Q: The target is ADP-ribose pyrophosphatase from Brachybacterium, an enzyme that breaks down ADP-ribose, and the binder is a 65-residue miniprotein.
The target chain: MKAMIVRDGAILMNRSRVRGADGREREIFDLPGGGHEFGETQEEALRRECLEEIGARVRVHGAALVYEVRTWAPDRTHLTFQQVNVAFWAELEAGEEPGLGSAPDGAQVGTAWLPIRDLPSYEVHPAGVAAWLLADPGSRPLGIGPFEIPPEL
The starting binder: SFKIYASVGGGEVTFTYPIDEDIPEEEVAMALAEFYNEFRGVEDPEEYEEKFYEYFDEFVEEMNQ

Co-folded model of the target and the binder:
Amino acid sequence: MKAMIVRDGAILMNRSRVRGADGREREIFDLPGGGHEFGETQEEALRRECLEEIGARVRVHGAALVYEVRTWAPDRTHLTFQQVNVAFWAELEAGEEPGLGSAPDGAQVGTAWLPIRDLPSYEVHPAGVAAWLLADPGSRPLGIGPFEIPPEL
Amino acid sequence: SFKIYASVGGGEVTFTYPIDEDIPEEEVAMALAEFYNEFRGVEDPEEYEEKFYEYFDEFVEEMNQ
């Protein structure tokens, strides 16, 4: 479950710092939300995951996007990761401000509001989500992918 | 209706399914996620298209029962 939280032309993203094979650090951005194993209503699960990941309460709206991500082994003989994500439109409850939640991922350093028109200047995972947000709303597909993303490390 | 953009066999394809607005968007999104999981290994664009329309024809039939 992932959240599409848009405010004033900007999308809320997790911000993570990762180190590449060359030893250089870079920031990557992805949609907030949790894993794919929910026994709750969709709203209950996404609200809990946003509290855990971005420290904020959200109100959930309708489905926005379904997308798939994949990671290959370094020798490209097999996949090491594959996930189908469902993203929902959501909004912060009144007075809530996003930050680092109670259970951040190991590389997560915070959140950021990224102006949608500026998304090409950021490393968004997957890049197809950034392209989708840039497309005209009336022409946005419900499903996209699959997309390749680098290993989490 | 809804659309998907898919990468199949090294090419990009677009499909549009004429779905009734009475079916909740979240049900359609979850069905699409299941479709992606079930047919992720299909590399022939023609087969993928056939499976896409078959899958959603069946989904709509089930939702109308």
């Amino acid at each position: 479950m992932k959240a599409m939280i848009v405010r004033d032309g900007a999308i809320l993203m997790n911000r993570s710092r990762v180190r590449g094979a060359d030893g250089r650090e870079r920031e990557i951005f992805d949609l907030p939300g949790g894993g794919h194993e929910f026994g709750e209503t969709q709203e209950e699960a996404l609200r809990r995951e946003c509290l855990e990941e971005i420290g904020a309460r959200v109100r959930v709206h309708g489905a926005a996007l379904v997308y798939e991500v994949r990671t290959w082994a370094p020798d490209r003989t097999h996949l090491t990761f594959q996930q189908v994500n469902v993203a929902f439109w959501a909004e912060l409850e009144a007075g809530e401000e996003p930050g680092l939640g109670s259970a951040p991922d190991g590389a997560q350093v915070g959140t950021a509001w990224l102006p949608i028109r500026d998304l090409p200047s950021y490393e968004v995972h997957p890049a197809g989500v950034a392209a989708w947000l840039l497309a005209d709303p009336g022409s946005r597909p419900l499903g996209i992918g699959p997309f390749e993303i680098p290993p989490e490390l | 209706s809804f659309k998907i953009y898919a990468s199949v066999g090294g090419g990009e394809v677009t499909f549009t399914y004429p779905i009734d607005e009475d079916i909740p968007e979240e049900e359609v999104a979850m069905a699409l996620a299941e479709f992606y999981n079930e047919f992720r290994g299909v590399e022939d664009p023609e087969e993928y298209e056939e499976k896409f329309y078959e899958y959603f024809d069946e989904f709509v039939e089930e939702m109308n029962q």
How does this binder sit?

A: Everything here, from the structures to each change in binding, is calculated by computer and not measured at the bench. In the model, the binder's first strand runs along the target's loop from Pro141 to Gly145, pairing backbone to backbone with target Leu142, Gly143 and Gly145. Its first helix lies over a greasy patch that includes target Val66, Val84 and Val86. At the edge, binder Arg40 reaches target Gln82, and its backbone bonds to target Arg70.

Q: Take Y5E and N37L together. What do the old residues do?

A: Tyr5, on the binder's strand, lies against target Pro141 and pairs through its backbone with target Gly143 and Gly145. Asn37, on the helix, rests on target Val84. Predicted binding is far weaker with both swaps, so the working design stays as it is. The model finds no dependable placement for this mutant, so its new contacts can't be read, and neither swap can be blamed alone.

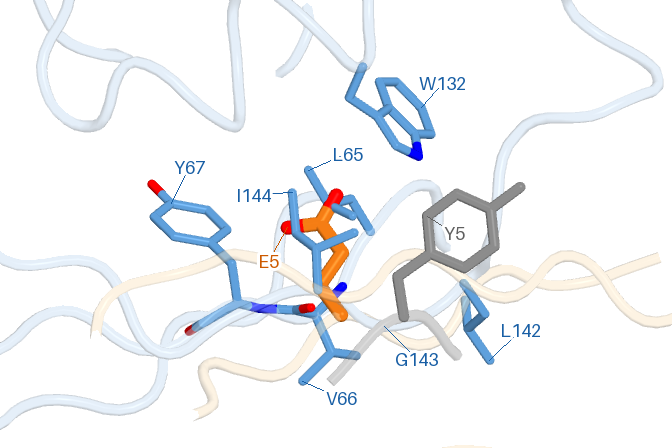
Y5E laid onto the earlier design's pose, with the old side chain gray, the new one orange and target residues, including Val66, Leu142, Gly143 and Ile144, in blue. Here and below, any dashes link polar atoms that lie close in one sampled model; only those that persist from model to model count as bonds in the text.

Q: Next, A33L alone. Ala33 is on the helix and only grazes target Val66, Val84 and Val86. Does a larger greasy side chain help?

A: It is predicted to impair binding, and the swap is dropped. Leu33 does press on target Val84 and Val86, but binder Met30 loses its hold on Val86 and binder Tyr36 loses its hydrogen bond to the backbone of target Ile144. Probably the added bulk crowds its neighbors.

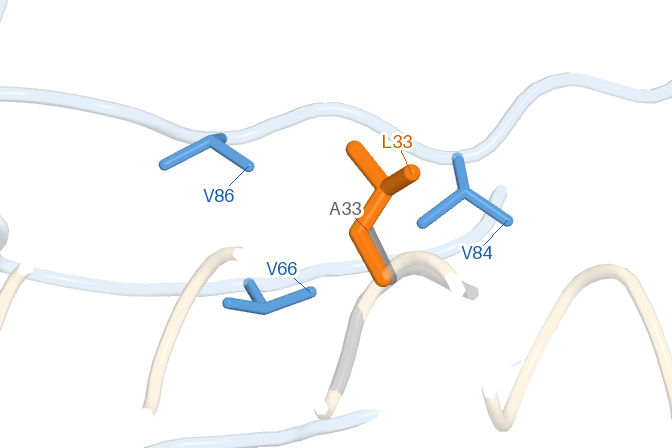
A33L beside target Val66, Val84 and Val86.

Q: What about Y36K, further along the helix?

A: Tyr36 lies against target Val66, Val84 and Gly143, and its side chain bonds to the backbone of target Ile144. The swap is expected to reduce affinity greatly, and Tyr36 stays. The mutant has no pose worth trusting. A likely reason is that a charged lysine is a poor match for the two valines.

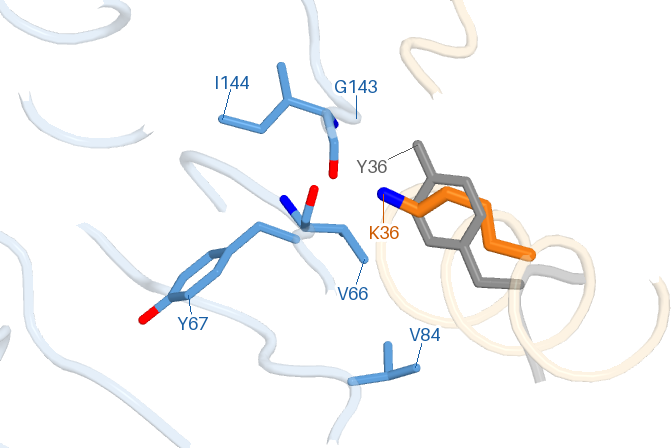
Y36K laid onto the earlier design's pose, near target Val66, Val84, Gly143 and Ile144.

Q: Now F2L with Y5E, both on the strand. Phe2 touches target Leu142, and Tyr5 has the contacts already described.

A: Predicted affinity is practically unchanged, so neither swap is carried forward. Leu2 still covers target Leu142, and Glu5 keeps both the Pro141 contact and the backbone pairing. It seems that much of what position 5 offers comes from its backbone, which a swap leaves in place. Y5E is tolerated here, which casts some suspicion on N37L in the first mutant.

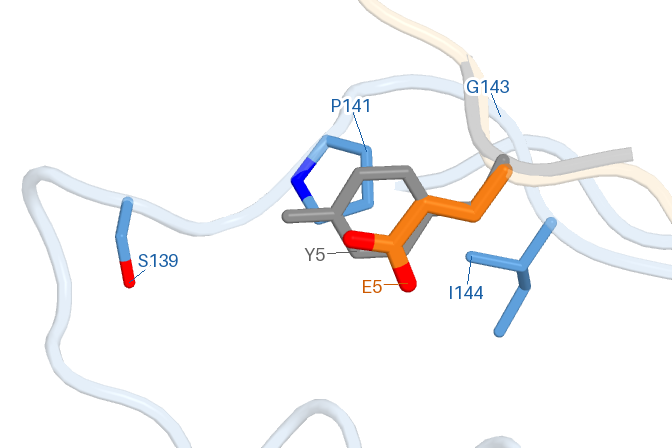
Y5E near target Ser139, Pro141, Gly143 and Ile144.

Q: Try Y5V and Y36F together. Phenylalanine would cost position 36 its hydroxyl, and with it the bond to target Ile144.

A: The modelled interaction gets stronger, and both swaps join the working design. Val5 keeps the old contacts of Tyr5. Phe36 still covers target Val66, Val84 and Gly143, and now Ile144 too. Elsewhere, binder Lys3 gains a hydrogen bond to the backbone of target Ser139, and binder Arg40 a salt bridge with target Glu68. The two swaps can't be separated, but a purely greasy ring plausibly suits the valines better.

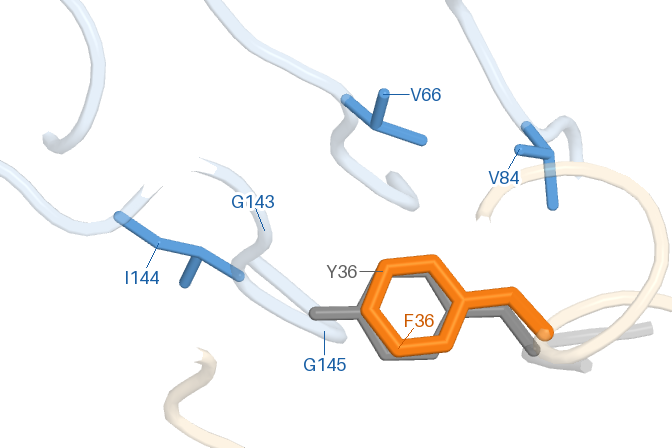
Y36F among target Val66, Val84, Gly143 and Ile144.

Q: Four swaps next: K3Y, A29G, L32I and N37Y. What is at stake?

A: On the strand, Lys3 bonds to the backbone of target Ser139, lies on Pro141 and pairs with Leu142 and Gly143. On the helix, Ala29 grazes target Ala63, Val66 and Val86, Leu32 covers Val66 and Leu142, and Asn37 rests on Val84. The mutant is predicted to impair binding severely and is set aside. Tyr3 adds contact with target Arg140 but loses the pairing with Gly143, Tyr37 only skims Val84, and binder Arg40 loses its salt bridge with Glu68 and its contact with Gln82. Gly29 and Ile32 touch what their predecessors did. With four swaps at once, no single culprit emerges.

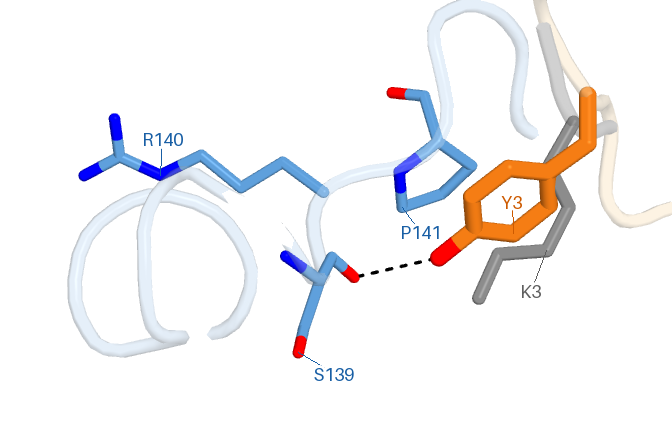
K3Y beside target Ser139, Arg140 and Pro141.

Q: Then I4T alone, where Ile4 on the strand sits against target Gly143?

A: Predicted binding is weaker, so Ile4 stays. Thr4 still touches target Gly143, so the contact list hardly explains the drop. Threonine's smaller, more polar side chain may simply suit the spot less well.

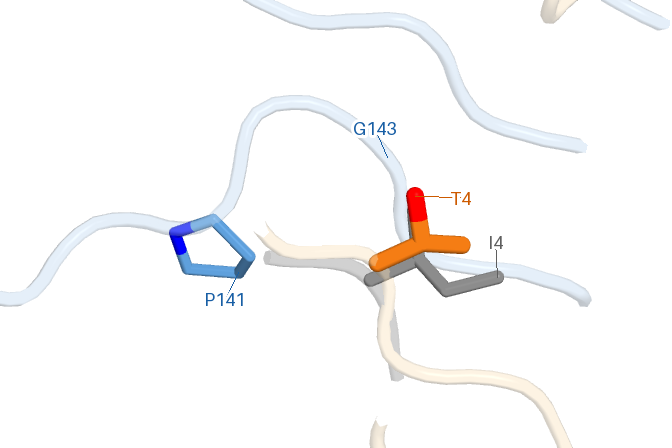
I4T near target Pro141 and Gly143.

Q: How about V5I with A29P? Val5 touches target Pro141 and pairs with Gly143 and Gly145, while Ala29 makes only light contacts from the helix.

A: This pair is expected to reduce affinity, and the working design is unchanged. Ile5 reproduces the contacts of Val5. Pro29 presses on target Ala63 and Leu142, yet binder Met30 loses Val86. Proline fits poorly inside a helix, which may be the trouble, though the pair doesn't prove it.

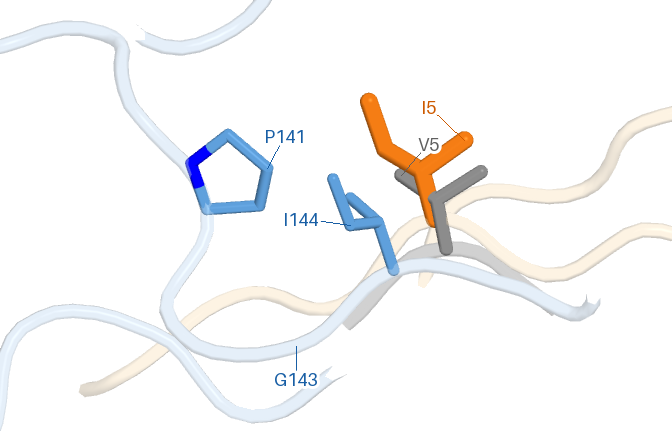
V5I near target Pro141, Gly143 and Ile144.

Q: Another set of four: F2T, L32V, A33K and R40S?

A: Phe2 covers target Leu142, Leu32 covers Val66 and Leu142, and Ala33 grazes three valines. Arg40, in the loop after the helix, holds target Glu68 by a salt bridge and lies on Gln82. Predicted affinity decreases sharply, and all four are rejected. No reliable arrangement comes out of the model. Putting lysine's charge beside the valines is one plausible problem, but the blame can't be divided.

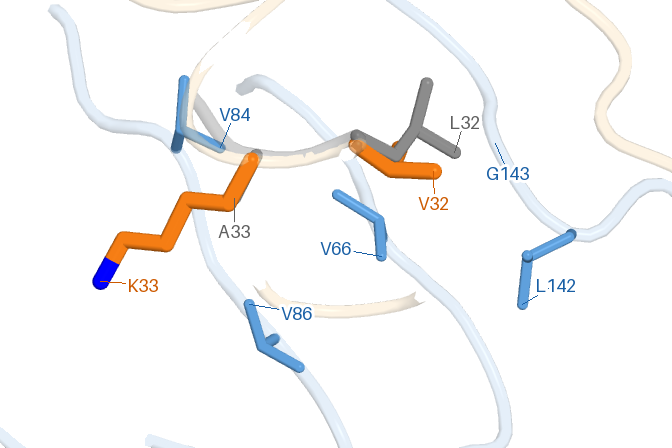
L32V and A33K laid onto the earlier design's pose, near target Val66, Val84, Val86 and Leu142.

Q: And I4M with A33V, pairing a longer side chain on the strand with a modestly larger one on the helix?

A: Ile4 touches target Gly143, and Ala33 grazes Val66, Val84 and Val86. The modelled interaction gets weaker, so neither swap is kept. Met4 still meets Gly143, Val33 presses on Val66 and Val84, and binder Val28 gains Leu142. In exchange, Met30 loses Val86 and Asn37 loses Val84. Met30 gave way in A33L as well, so crowding at position 33 is again a fair guess.

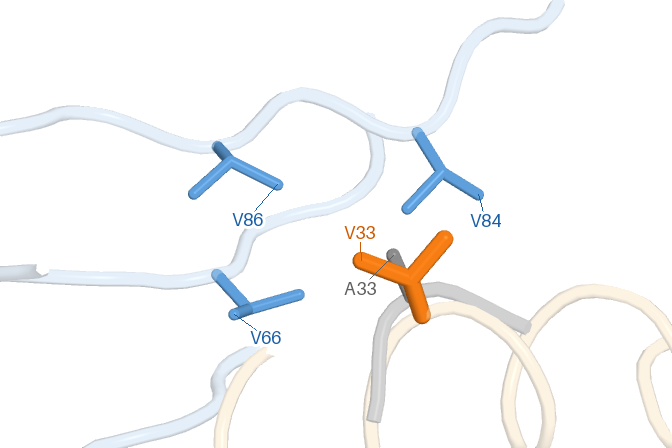
A33V beside target Val66, Val84 and Val86.

Q: What does S7N do? Ser7, on the strand, has only its backbone pairing with target Gly145.

A: It is predicted to improve binding, and Asn7 enters the working design. The pairing survives, while the new side chain lies against target Gly145 and bonds to the backbone of Pro146. As this is a lone swap, the gain belongs to it, and the likely source is the larger polar side chain's extra reach.

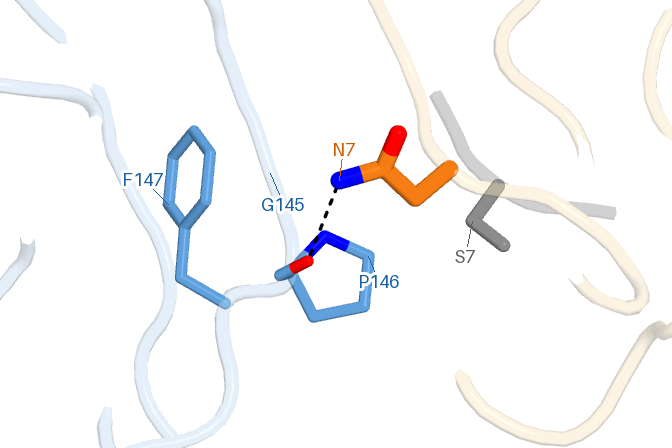
S7N near target Gly145, Pro146 and Phe147.

Q: Now K3R, A6R, D20P and E25L together. What do those four positions touch beforehand?

A: Lys3 has its bond to the backbone of target Ser139, its Pro141 contact and its strand pairing. Ala6, also on the strand, grazes target Gly145, Asp20 is in a loop away from the target, and Glu25 on the helix grazes Ala63. Predicted binding is stronger, and all four are carried forward. Arg3 repeats the contacts of Lys3. Arg6 forms a salt bridge with target Glu68 and bonds to the backbone of Gly145, despite lying near the like charge of Arg70. Leu25 covers Ala63 and Leu142, while Pro20 touches nothing. The new contacts at 6 and 25 may account for the gain, but the swaps are not tested singly.

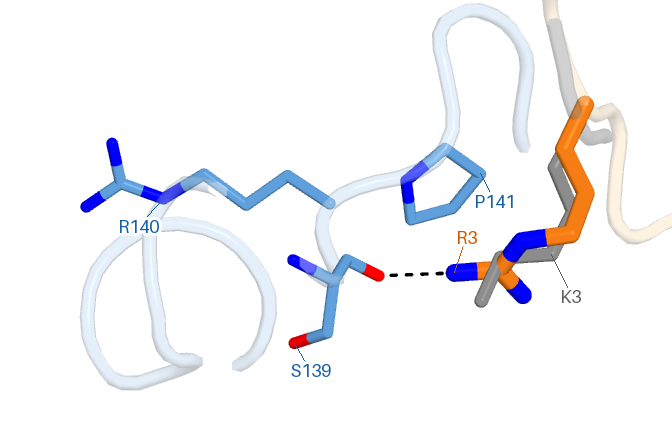
K3R beside target Ser139, Arg140 and Pro141.

Q: On the helix, consider A29E, M30R, F36H and N37Q.

A: Ala29 makes light contacts, Met30 lies on target Gln42 and Val86, Phe36 covers Val66, Val84 and Gly143, and Asn37 rests on Val84. The mutant is expected to reduce affinity by a wide margin, so the helix is left alone. Its pose is too uncertain to read. Swapping greasy side chains for polar or charged ones probably hurts here, though the share of each is unknown.

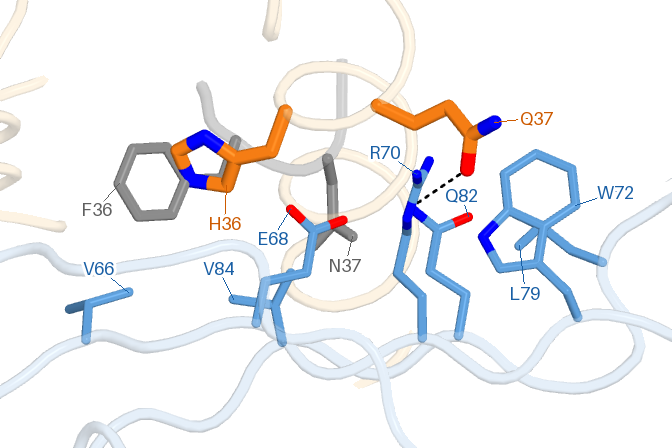
F36H and N37Q near target Val66, Glu68, Gln82 and Val84.

Q: Then R3E, E26T, N37L and R40T?

A: Arg3 bonds to the backbone of target Ser139 and pairs along the loop. Glu26 grazes target Gln42, Ala63 and Phe88, Asn37 rests on Val84, and Arg40 bonds to Gln82. Predicted binding is much weaker, and nothing is adopted. Once more the model commits to no placement. Two arginines disappear, one replaced by the opposite charge, which may matter, but N37L is also present.

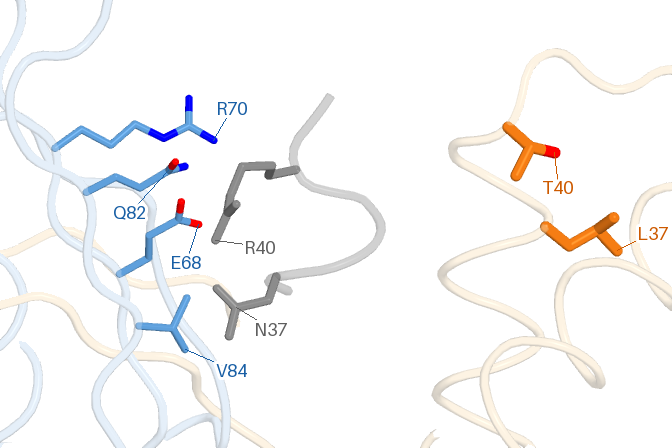
R40T and N37L laid onto the earlier design's pose, near target Glu68, Arg70, Gln82 and Val84.

Q: Does trimming work, with F2I and N37A?

A: Phe2 covers target Leu142 and Asn37 rests on Val84. Predicted affinity decreases, and both old residues stay. Ile2 still covers Leu142, but Ala37 only brushes Val84. Binder Arg6 shifts onto target Pro146 and loses its bond to the Gly145 backbone, while Arg40 loses its bond to Gln82. Less side chain at the interface is a reasonable explanation.

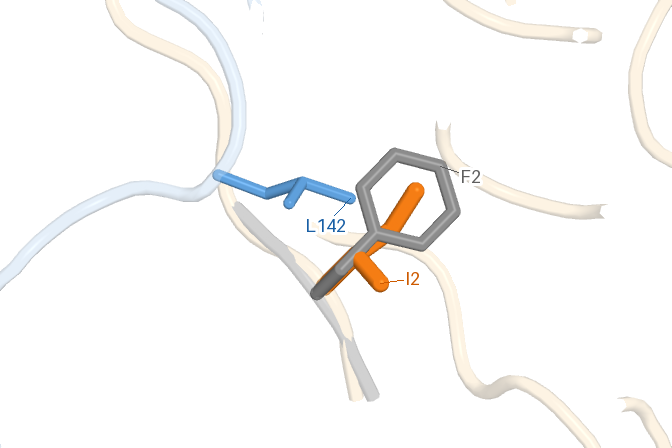
F2I against target Leu142.

Q: What of A29K with F36I, given that Ala29 touches so little and Phe36 so much?

A: The pair is predicted to impair binding badly, and it is discarded. Lys29 actually gains contacts, with target Ala63, Ala64 and Leu142, and binder Glu26 gains some with Gly62 and Ala63. But Ile36 keeps only Val84, Leu25 loses Ala63, and Arg3 loses its pairing with Gly143. The missing aromatic ring is a plausible cause, and added contacts clearly don't guarantee a better prediction.

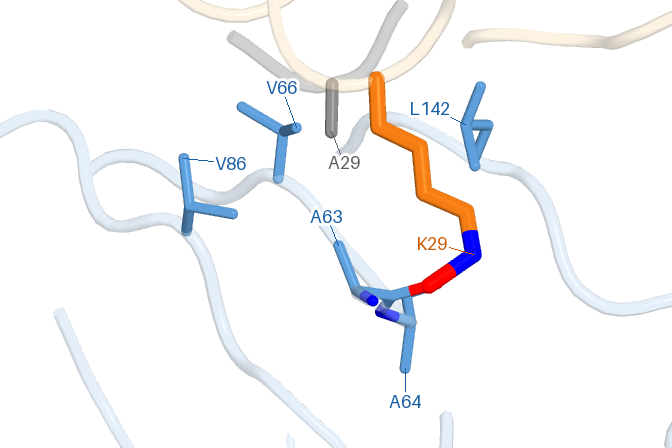
A29K near target Ala63, Ala64, Val66, Val86 and Leu142.

Q: And N37I by itself, facing target Val84?

A: The modelled interaction gets much weaker, so Asn37 stays. Greasy against greasy sounds sensible, but the mutant settles into no credible pose, and the contacts don't say why asparagine is preferred. Being a lone swap, it does show that position 37 is sensitive in the predictions.

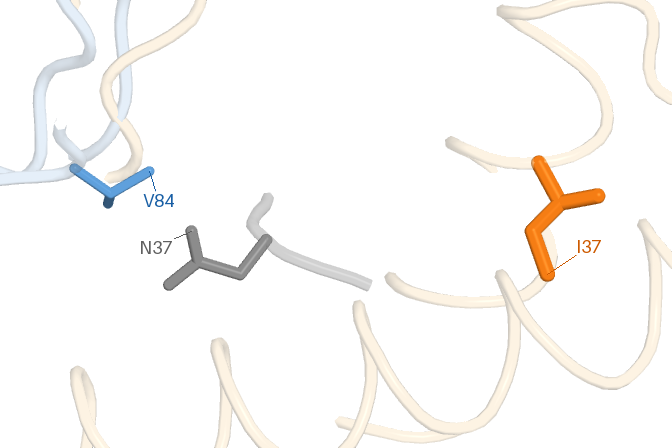
N37I laid onto the earlier design's pose, facing target Val84.

Q: What if R6A and N7S restore the original pair on the strand?

A: Arg6 holds target Glu68 and the backbone of Gly145, while Asn7 pairs with Gly145. Reverting both is expected to reduce affinity strongly, so Arg6 and Asn7 remain. Ala6 merely skims Gly145, and Ser7 keeps the pairing. Losing arginine's charge opposite Glu68 is a likely part of the cost, though the swaps come together.

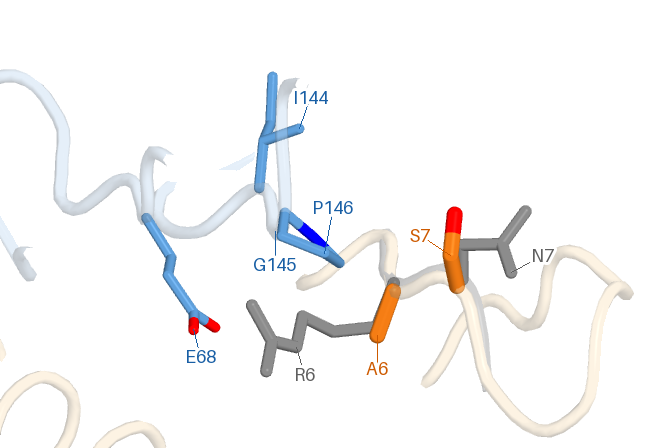
R6A and N7S near target Glu68, Ile144, Gly145 and Pro146.

Q: So which design comes out best overall?

A: The working design that carries Y5V, Y36F, S7N, K3R, A6R, D20P and E25L, with predicted binding far stronger than at the start.
The best design: SFRIVRNVGGGEVTFTYPIPEDIPLEEVAMALAEFFNEFRGVEDPEEYEEKFYEYFDEFVEEMNQ

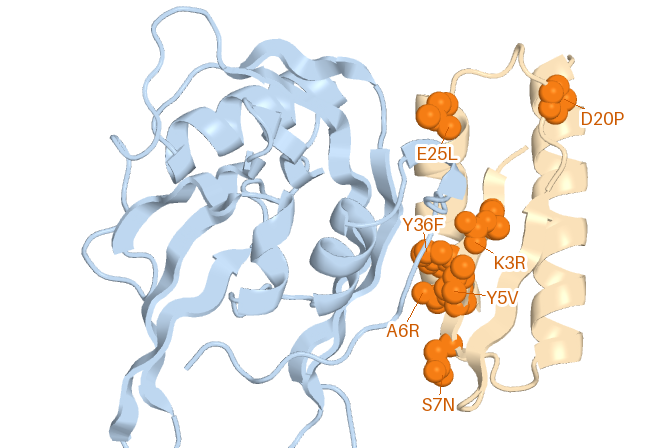
The whole complex, with the target pale blue, the binder pale orange and the side chains that differ from the start shown as orange spheres.

Q: What does this target want from a binder?

A: The predictions favor a strand paired with the target's 142 to 145 loop, and a snug helix over its valine patch. On the strand, they favor isoleucine at 4 and asparagine at 7. Position 2 accepts leucine in one neutral pair, but threonine and isoleucine appear only in mutants predicted to be weaker. Position 5 is more forgiving, with valine in the best design. Arginine at 3 and 6 suits target Ser139 and Glu68, though its benefit is never isolated.

On the helix, position 36 wants a greasy aromatic ring: lysine alone fares far worse there, and histidine and isoleucine occur only in losing combinations. Position 33 favors small alanine, and 29 probably does too. Leucine at 25 and 32 and methionine at 30 fit the greasy surface, with less certainty because their swaps come in groups. Asparagine at 37 is best left alone, since every mutant that replaces it is predicted to do worse. Arg40, near target Gln82, also looks worth keeping. The things to avoid are charge against the valines, extra bulk where the helix sits close, and the assumption that more contacts bring a better prediction.